Mutations in an antibody Fv against a FeoA-like protein

The target was a bacterial ferrous iron transporter FeoA-like domain-containing protein.

Target sequence: MKLTLDKLPVGTIGRVMNVNGGGDSITRLMEMGLVAGSLVKVERVSPLGCPMAIRLKGTSIAIRRLDAQEVLLEPSPA

Starting Fv, numbered sequentially along each chain: VH: QVQLQESGPGLVKPSQTLSLTCSFSGFSLSTTGLSFGWIRQPSGKGLEWLAYIFWDDVKEYNPSLKSRLTISKDTSKNQVSLKITSVTAADTAVYFCARTWGPYLDYWGQGTLVTVSS VL: DIQMTQSTSSLSASVGDRVTITCRASQRISDYLAWYQQKPGKAVKLLIYYASSLHSGVPSRFSGSGSGTDYTLTISSLQQEDFATYFCQQTLEGPSTFGQGTKLEIK

In silico complex, binder last:
């Protein structure tokens, strides 16, 4: 079963396998380093209006759930 | 086992402040990733989110109601509280507290009816 | 805001029946949909999250399906304790919004 960034539990770290999508927002995130091989941590998930907050290379970044679905992660250890 | 229980005044007069408390058991309010929120349901109407407070005290409010809402958390008492100022008949509803797990509400209380009489 | 519509407000069924309850979103929600069970005087229960994932402790007779804008909750063999109101919730974007509920009544 594939793991995408929108399903990574808060406080855990994942490694990016692939990033799908061609929209402006996902392209900007890739330019900021959201690319294959990068480590990403989910800091917060909000249901009210704020998107997901992730930490990438020491920087906190907001990402929409729709964009996080396009970020495929390496499977968790068994 | 995880349990949530709302406590409220039952009846509040217009223009007063409505105070609600949710008591939690079976887990710590400091558990990373959890948040605790209030949802209401007016008679014959749908559910409406009011506010959340996260394990680390970050707060979020429904923008349409933000000026009247205050959410707080007391970890030592395992309680979350909500205040709604300047109430009107439109605030008459069943009020639920819930624990969020990501964007979902994995545990809820039974609800408490609050009536604003006018 | 994303509107959630449950076109059936009340449904009658008998123990043992297969029951489906539907929920439609006003726009695509990418499977960010949950189902809840509500009984009077009782705590609401989360049944299904992410459209089809069964929450812990929920009996396997409950299942969720659908995609895009159209989602369903299915009870494969209705039990006495399943008579309740069921409502959906979109969780794609804030404010998170709920369907008005479908009351499942004994026939």
């Amino acid at each position: 079963m594939k793991l995408t960034l929108d399903k990574l539990p808060v406080g855990t770290i994942g490694r990016v396998m692939n990033v799908n999508g061609g929209g402006d927002s996902i392209t900007r995130l890739m330019e900021m380093g959201l690319v294959a091989g990068s480590l990403v941590k989910v800091e917060r998930v909000s249901p009210l209006g704020c998107p997901m907050a992730i930490r990438l290379k020491g920087t906190s970044i907001a990402i929409r759930r729709l964009d996080a679905q396009e970020v495929l992660l390496e499977p968790s250890p068994a | 086992q995880v349990q949530l229980q709302e406590s409220g005044p039952g009846l509040v007069k217009p223009s007063q402040t409505l105070s609600l408390t949710c008591s939690f058991s079976g887990f710590s309010l400091s558990t990373t990733g959890l948040s605790f929120g209030w949802i209401r349901q007016p008679s014959g109407k749908g559910l409406e989110w009011l506010a959340y407070i996260f394990w680390d005290d970050v707060k979020e409010y429904n923008p349409s109601l933000k000026s009247r809402l205050t959410i707080s958390k007391d970890t030592s008492k395992n309680q979350v509280s909500l205040k709604i100022t300047s109430v009107t008949a439109a605030d008459t509803a069943v009020y639920f507290c819930a624990r969020t797990w990501g964007p979902y509400l994995d545990y809820w209380g039974q609800g408490t009816l609050v009536t604003v009489s006018s | 805001d994303i509107q959630m519509t449950q076109s059936t407000s009340s449904l009658s069924a008998s123990v043992g029946d297969r029951v489906t309850i539907t929920c439609r979103a006003s726009q695509r929600i990418s499977d960010y949909l949950a189902w809840y069970q509500q009984k009077p005087g009782k705590a609401v229960k989360l049944l299904i999250y992410y459209a089809s994932s069964l929450h812990s402790g929920v009996p396997s007779r409950f299942s969720g399906s659908g995609s895009g804008t159209d989602y369903t909750l299915t009870i494969s063999s209705l039990q006495q304790e399943d008579f309740a109101t069921y409502f959906c919730q979109q969780t794609l974007e804030g404010p998170s919004t709920f369907g008005q509920g479908t009351k499942l009544e004994i026939k």

All structures and binding outcomes described here were predicted by computation rather than measured.

Trial 1. Light-chain Y50Q was predicted to be harmless. In CDR-L2, glutamine lay against target K7 as tyrosine had, suggesting that this contact did not need a ring. Heavy-chain P103 also met target R65, but the starting design remained the baseline.

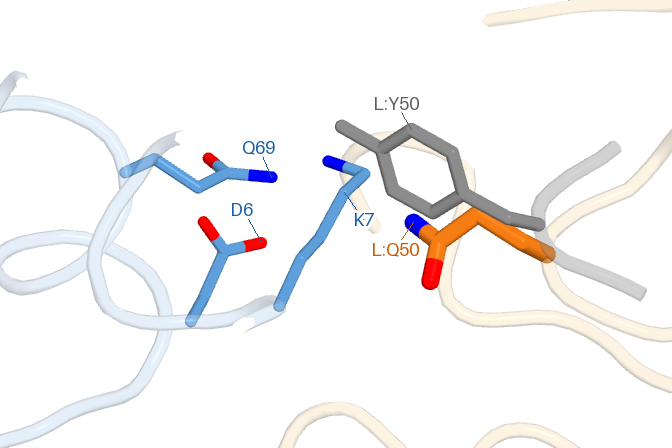
Light-chain Y50Q near target D6, K7 and Q69, with the old side chain gray, the new one orange and target residues blue. Throughout, dashed lines are the polar contacts of just the one model drawn; the description keeps to bonds found in a majority of the models.

Trial 2. Heavy-chain T32M left predicted binding about the same and was not kept. This CDR-H1 threonine had no consistent target contact, and the longer methionine only grazed target G11. Added contacts elsewhere, with target P47 and L48, brought no evident benefit.

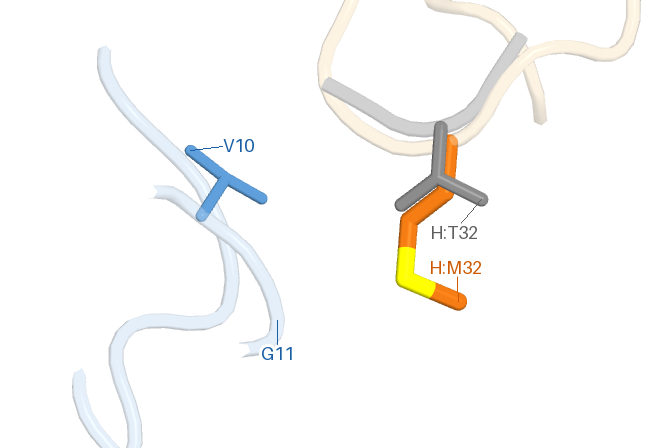
Heavy-chain T32M near target V10 and G11.

Trial 3. Heavy-chain Y52F and E60G were predicted to be tolerated together, and the baseline stood. In CDR-H2, phenylalanine preserved the packing against target P47 and L48. Glycine gave up glutamate's hydrogen bond to target S46 and contact with L48, which therefore seemed dispensable in this pairing.

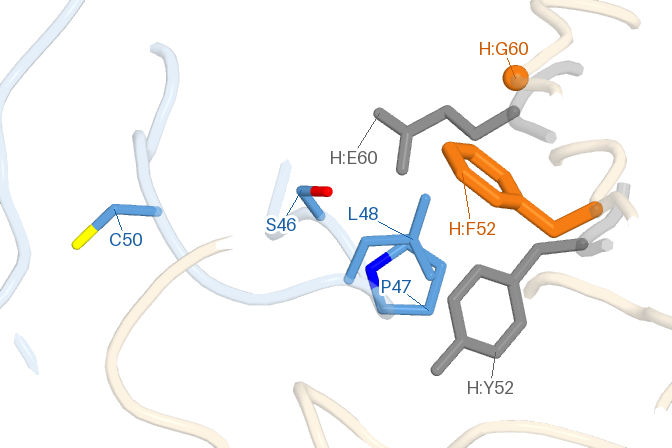
Heavy-chain Y52F and E60G near target S46, P47, L48 and C50.

Trial 4. Light-chain G94F was predicted to be very damaging and was discarded. The CDR-L3 glycine had brushed target P47, L48 and G49, and the mutant could not be placed reliably. A bulky ring may not fit so close to that loop.

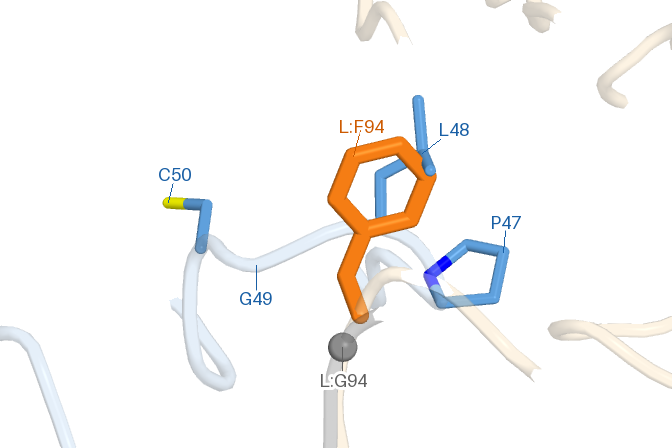
Light-chain G94F overlaid on the baseline pose, near target P47, L48, G49 and C50.

Trial 5. With heavy-chain Y52L and light-chain T91Y, predicted binding was much stronger. Leucine kept the contacts with target P47 and L48, a nonpolar pair suited to an aliphatic partner. In CDR-L3, where threonine had skimmed target R65, tyrosine hydrogen-bonded to it through its own backbone. Heavy-chain E60 and light-chain Y32 gained hydrogen bonds to the target backbone at G49 and R65, respectively, and heavy-chain P103 met target R65. The Fv may have seated more closely, although this trial could not divide the credit. Both mutations entered the baseline.

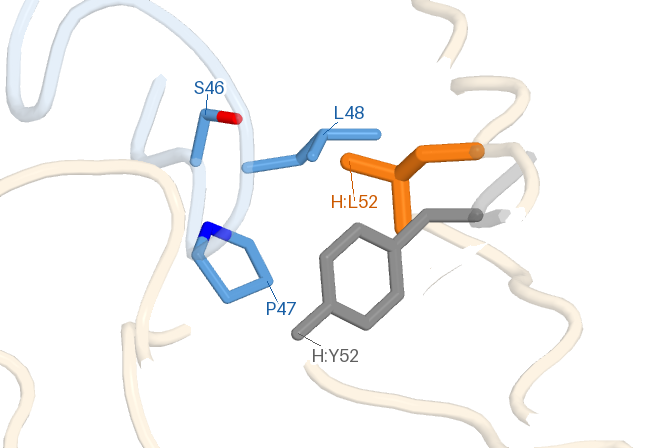
Heavy-chain Y52L near target S46, P47 and L48.

Trial 6. Heavy-chain G33V with F54Q greatly underperformed in silico and was dropped. The CDR-H1 glycine had lightly touched target V10, while the CDR-H2 phenylalanine had rested against target R44 and S46. No dependable binding arrangement emerged, so crowding by valine and loss of aromatic packing were both only possible explanations.

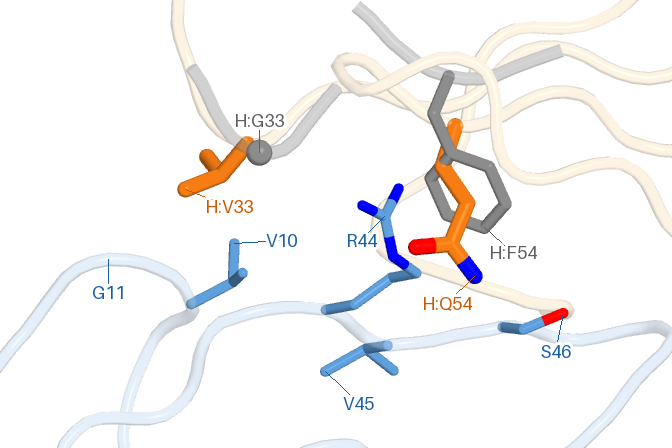
Heavy-chain G33V and F54Q overlaid on the baseline pose, near target V10, G11, R44, V45 and S46.

Trial 7. Heavy-chain G33E with L105F was predicted to bind far more weakly and was rejected. Glutamate lay against target V10 and G11, and the CDR-H3 phenylalanine against target P47, where the old residues had made only glancing contact. However, heavy-chain W55 lost its contact with target R44, and heavy-chain E60 its hydrogen bond to target G49. The added bulk or charge may have shifted CDR-H2, outweighing a new backbone hydrogen bond between light-chain G94 and target L48.

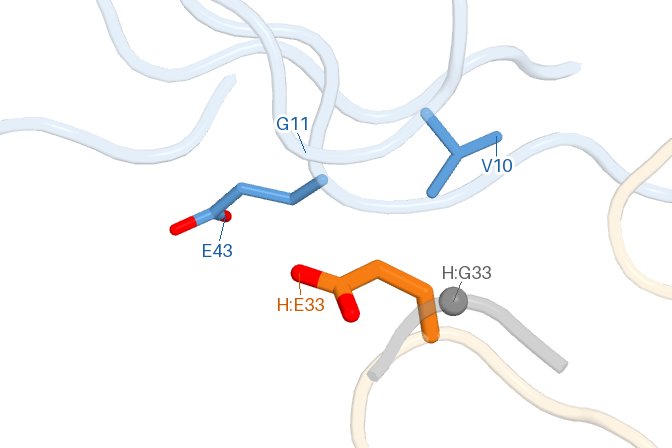
Heavy-chain G33E near target V10, G11 and E43.

Trial 8. Heavy-chain P103N was predicted to be advantageous and joined the baseline. In CDR-H3, proline's packing against target V45 and R65 gave way to a hydrogen bond from asparagine to that arginine. The backbones of heavy-chain G102 and light-chain L92 also bonded to target R65, and heavy-chain T100 reached target P47. Removing proline may have freed the loop to offer acceptors to arginine, a rich hydrogen-bond donor.

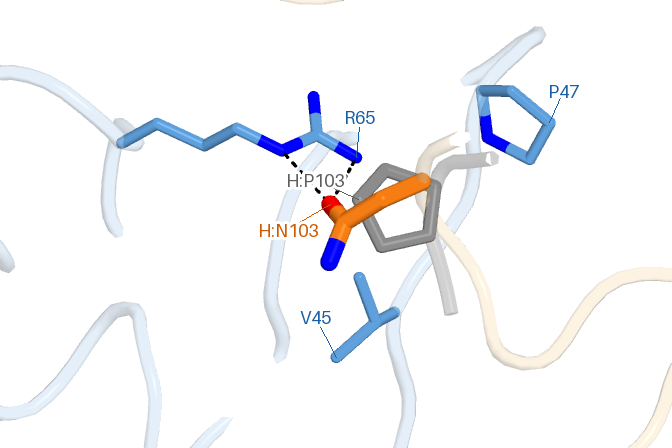
Heavy-chain P103N near target V45, P47 and R65.

Trial 9. Heavy-chain W55N with light-chain Y91M was predicted to be very harmful, and neither was kept. Asparagine lost tryptophan's packing against target R44. Methionine retained the backbone hydrogen bond to target R65, but heavy-chain G102 lost its own, and new contacts with target V45 and D6 did not compensate. Aromatic rings pair well with arginine, so removing either ring could have mattered.

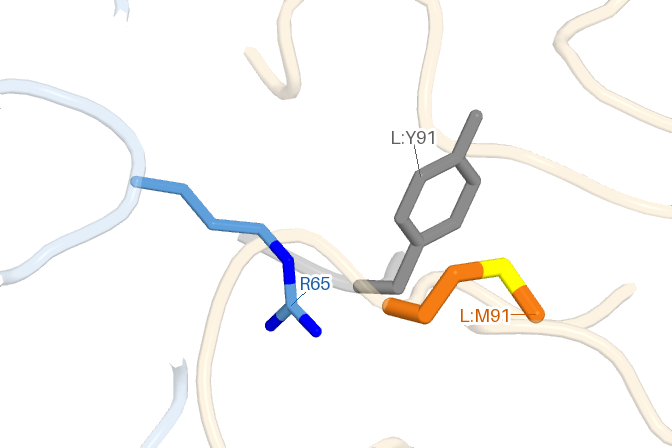
Light-chain Y91M near target R65.

Trial 10. Heavy-chain L52F with light-chain Y32F gave weaker predicted binding and was set aside. Heavy-chain F52 still touched target P47 and L48, but heavy-chain T100 and light-chain S96 lost their hold on that proline. Lacking a hydroxyl, light-chain F32 stayed against target D6 and R65 without hydrogen-bonding to either. Either loss could have outweighed the backbone hydrogen bonds gained elsewhere with target D6 and Q69.

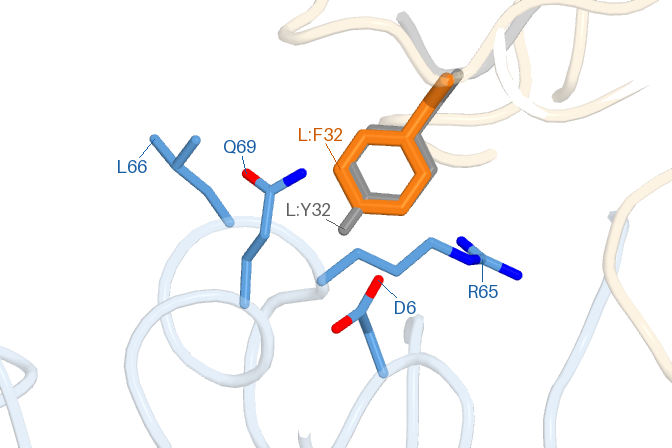
Light-chain Y32F near target D6, R65, L66 and Q69.

Trial 11. Heavy-chain G33F with light-chain S30T underperformed severely in silico, leaving the baseline unchanged. Glycine had bordered target V10, and the CDR-L1 serine had hydrogen-bonded to target Q69. The mutant's placement was too uncertain for its contacts to explain the result.

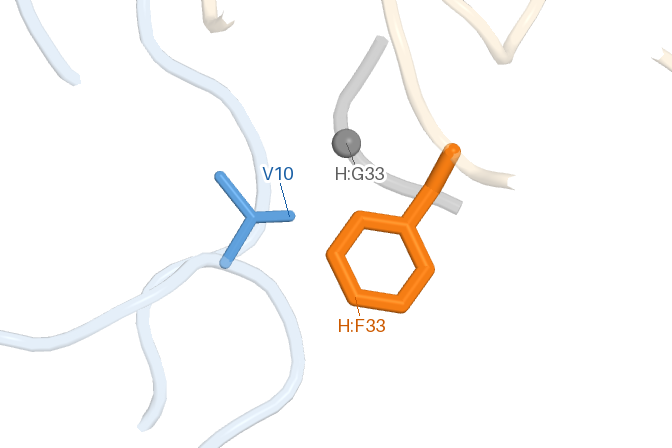
Heavy-chain G33F overlaid on the baseline pose, near target V10.

Trial 12. Heavy-chain G33F alone was predicted to be highly damaging and was discarded. Again no reliable complex emerged, so this mutation sufficed to explain the preceding result, leaving the effect of light-chain S30T unknown. Together with the valine and glutamate variants, this suggested that side chains were disruptive beside target V10, or that CDR-H1 needed glycine's backbone freedom.

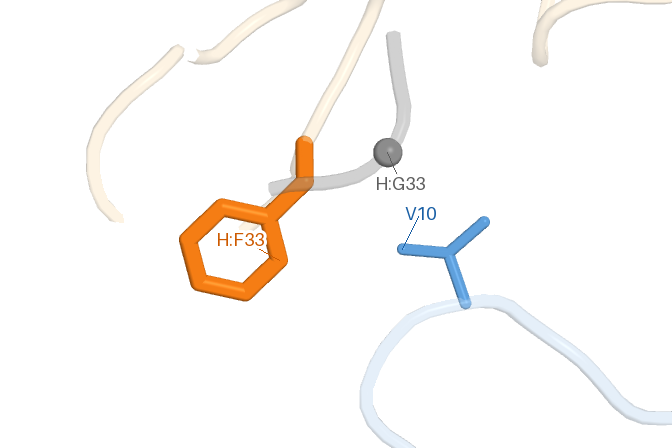
The single mutation heavy-chain G33F overlaid on the baseline pose, near target V10.

Trial 13. The reversion heavy-chain L52Y was predicted to bind much more weakly, so leucine stayed. Tyrosine still met target P47 and L48, but heavy-chain T100 and light-chain S96 lost their contacts with that proline, as in trial 10. This isolated the value of leucine and suggested that a ring here held the target loop away from CDR-H3 and CDR-L3.

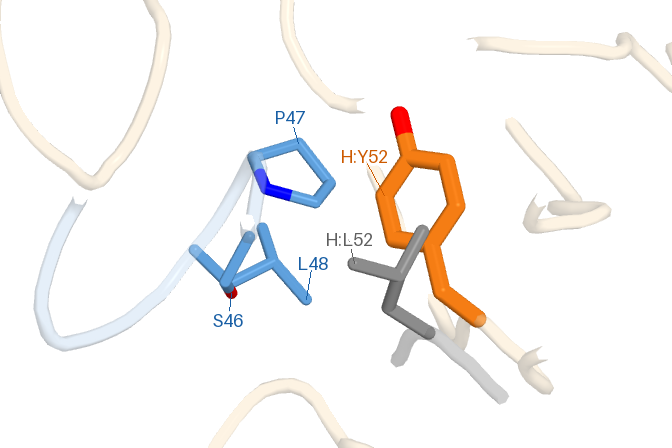
Heavy-chain L52Y near target S46, P47 and L48.

Trial 14. Light-chain Y50N was predicted to be tolerated but was not adopted. The shorter asparagine scarcely reached target K7, against which tyrosine had rested. Taken with the glutamine variant, this implied that the contact contributed little.

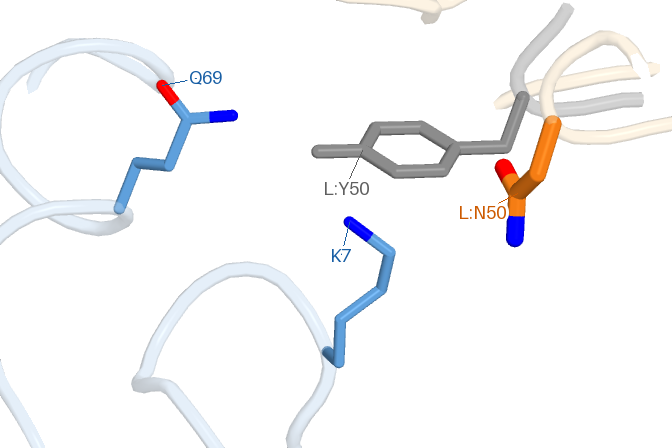
Light-chain Y50N near target K7 and Q69.

Trial 15. With light-chain S30H and Y91Q, predicted binding was far weaker, and neither was retained. Histidine traded serine's hydrogen bond to target Q69 for contact with target L66, while glutamine only grazed target R65. The backbone hydrogen bonds to that arginine from light-chain positions 91 and 92 and heavy-chain G102 disappeared, and heavy-chain W55 left target R44. Disruption around these arginines probably contributed, though neither mutation was isolated.

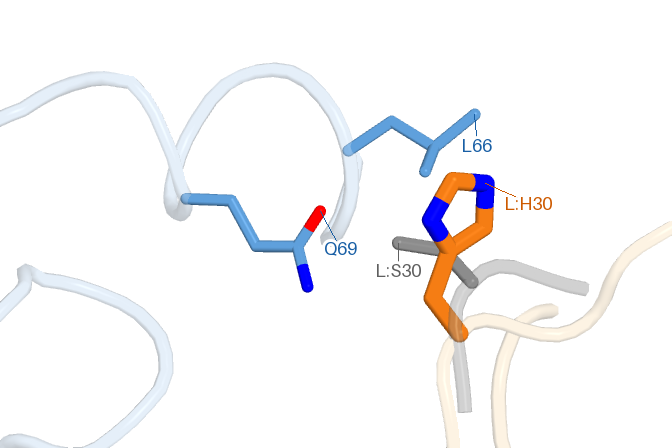
Light-chain S30H near target L66 and Q69.

The best design, from trial 8, carried heavy-chain Y52L and P103N and light-chain T91Y. It was predicted to bind far more tightly than the starting Fv, with a confidently modelled interface.

Final Fv: VH: QVQLQESGPGLVKPSQTLSLTCSFSGFSLSTTGLSFGWIRQPSGKGLEWLALIFWDDVKEYNPSLKSRLTISKDTSKNQVSLKITSVTAADTAVYFCARTWGNYLDYWGQGTLVTVSS VL: DIQMTQSTSSLSASVGDRVTITCRASQRISDYLAWYQQKPGKAVKLLIYYASSLHSGVPSRFSGSGSGTDYTLTISSLQQEDFATYFCQQYLEGPSTFGQGTKLEIK

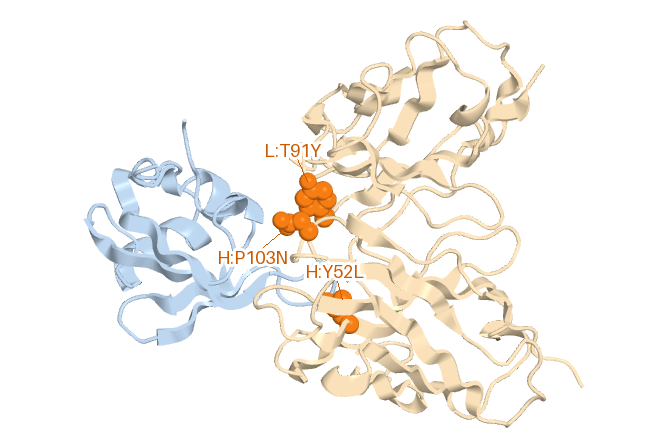
The final complex, with the target pale blue, the Fv pale orange and side chains that differ from the start as orange spheres.

Overall, the predictions favored a close fit around target P47 and L48 and hydrogen-bond acceptors around target R65. At the loop, they preferred leucine to an aromatic residue at heavy-chain position 52, alongside heavy-chain W49 and T100 and light-chain S96. At the arginine, they preferred asparagine to proline at heavy-chain position 103, supported by the backbones of heavy-chain G102 and light-chain Y91 and L92.

Evidence from paired mutations more tentatively favored tyrosines at light-chain positions 32 and 91, near target D6 and R65, and aromatic heavy-chain F54 and W55 against target R44. Heavy-chain D56 formed a salt bridge with target R44 but was never varied. Light-chain position 50 and heavy-chain position 32 accepted the substitutions tried, as did heavy-chain position 60 in one pairing. The predictions argued against enlarging heavy-chain G33 or light-chain G94, where sparse contact did not mean there was space to fill.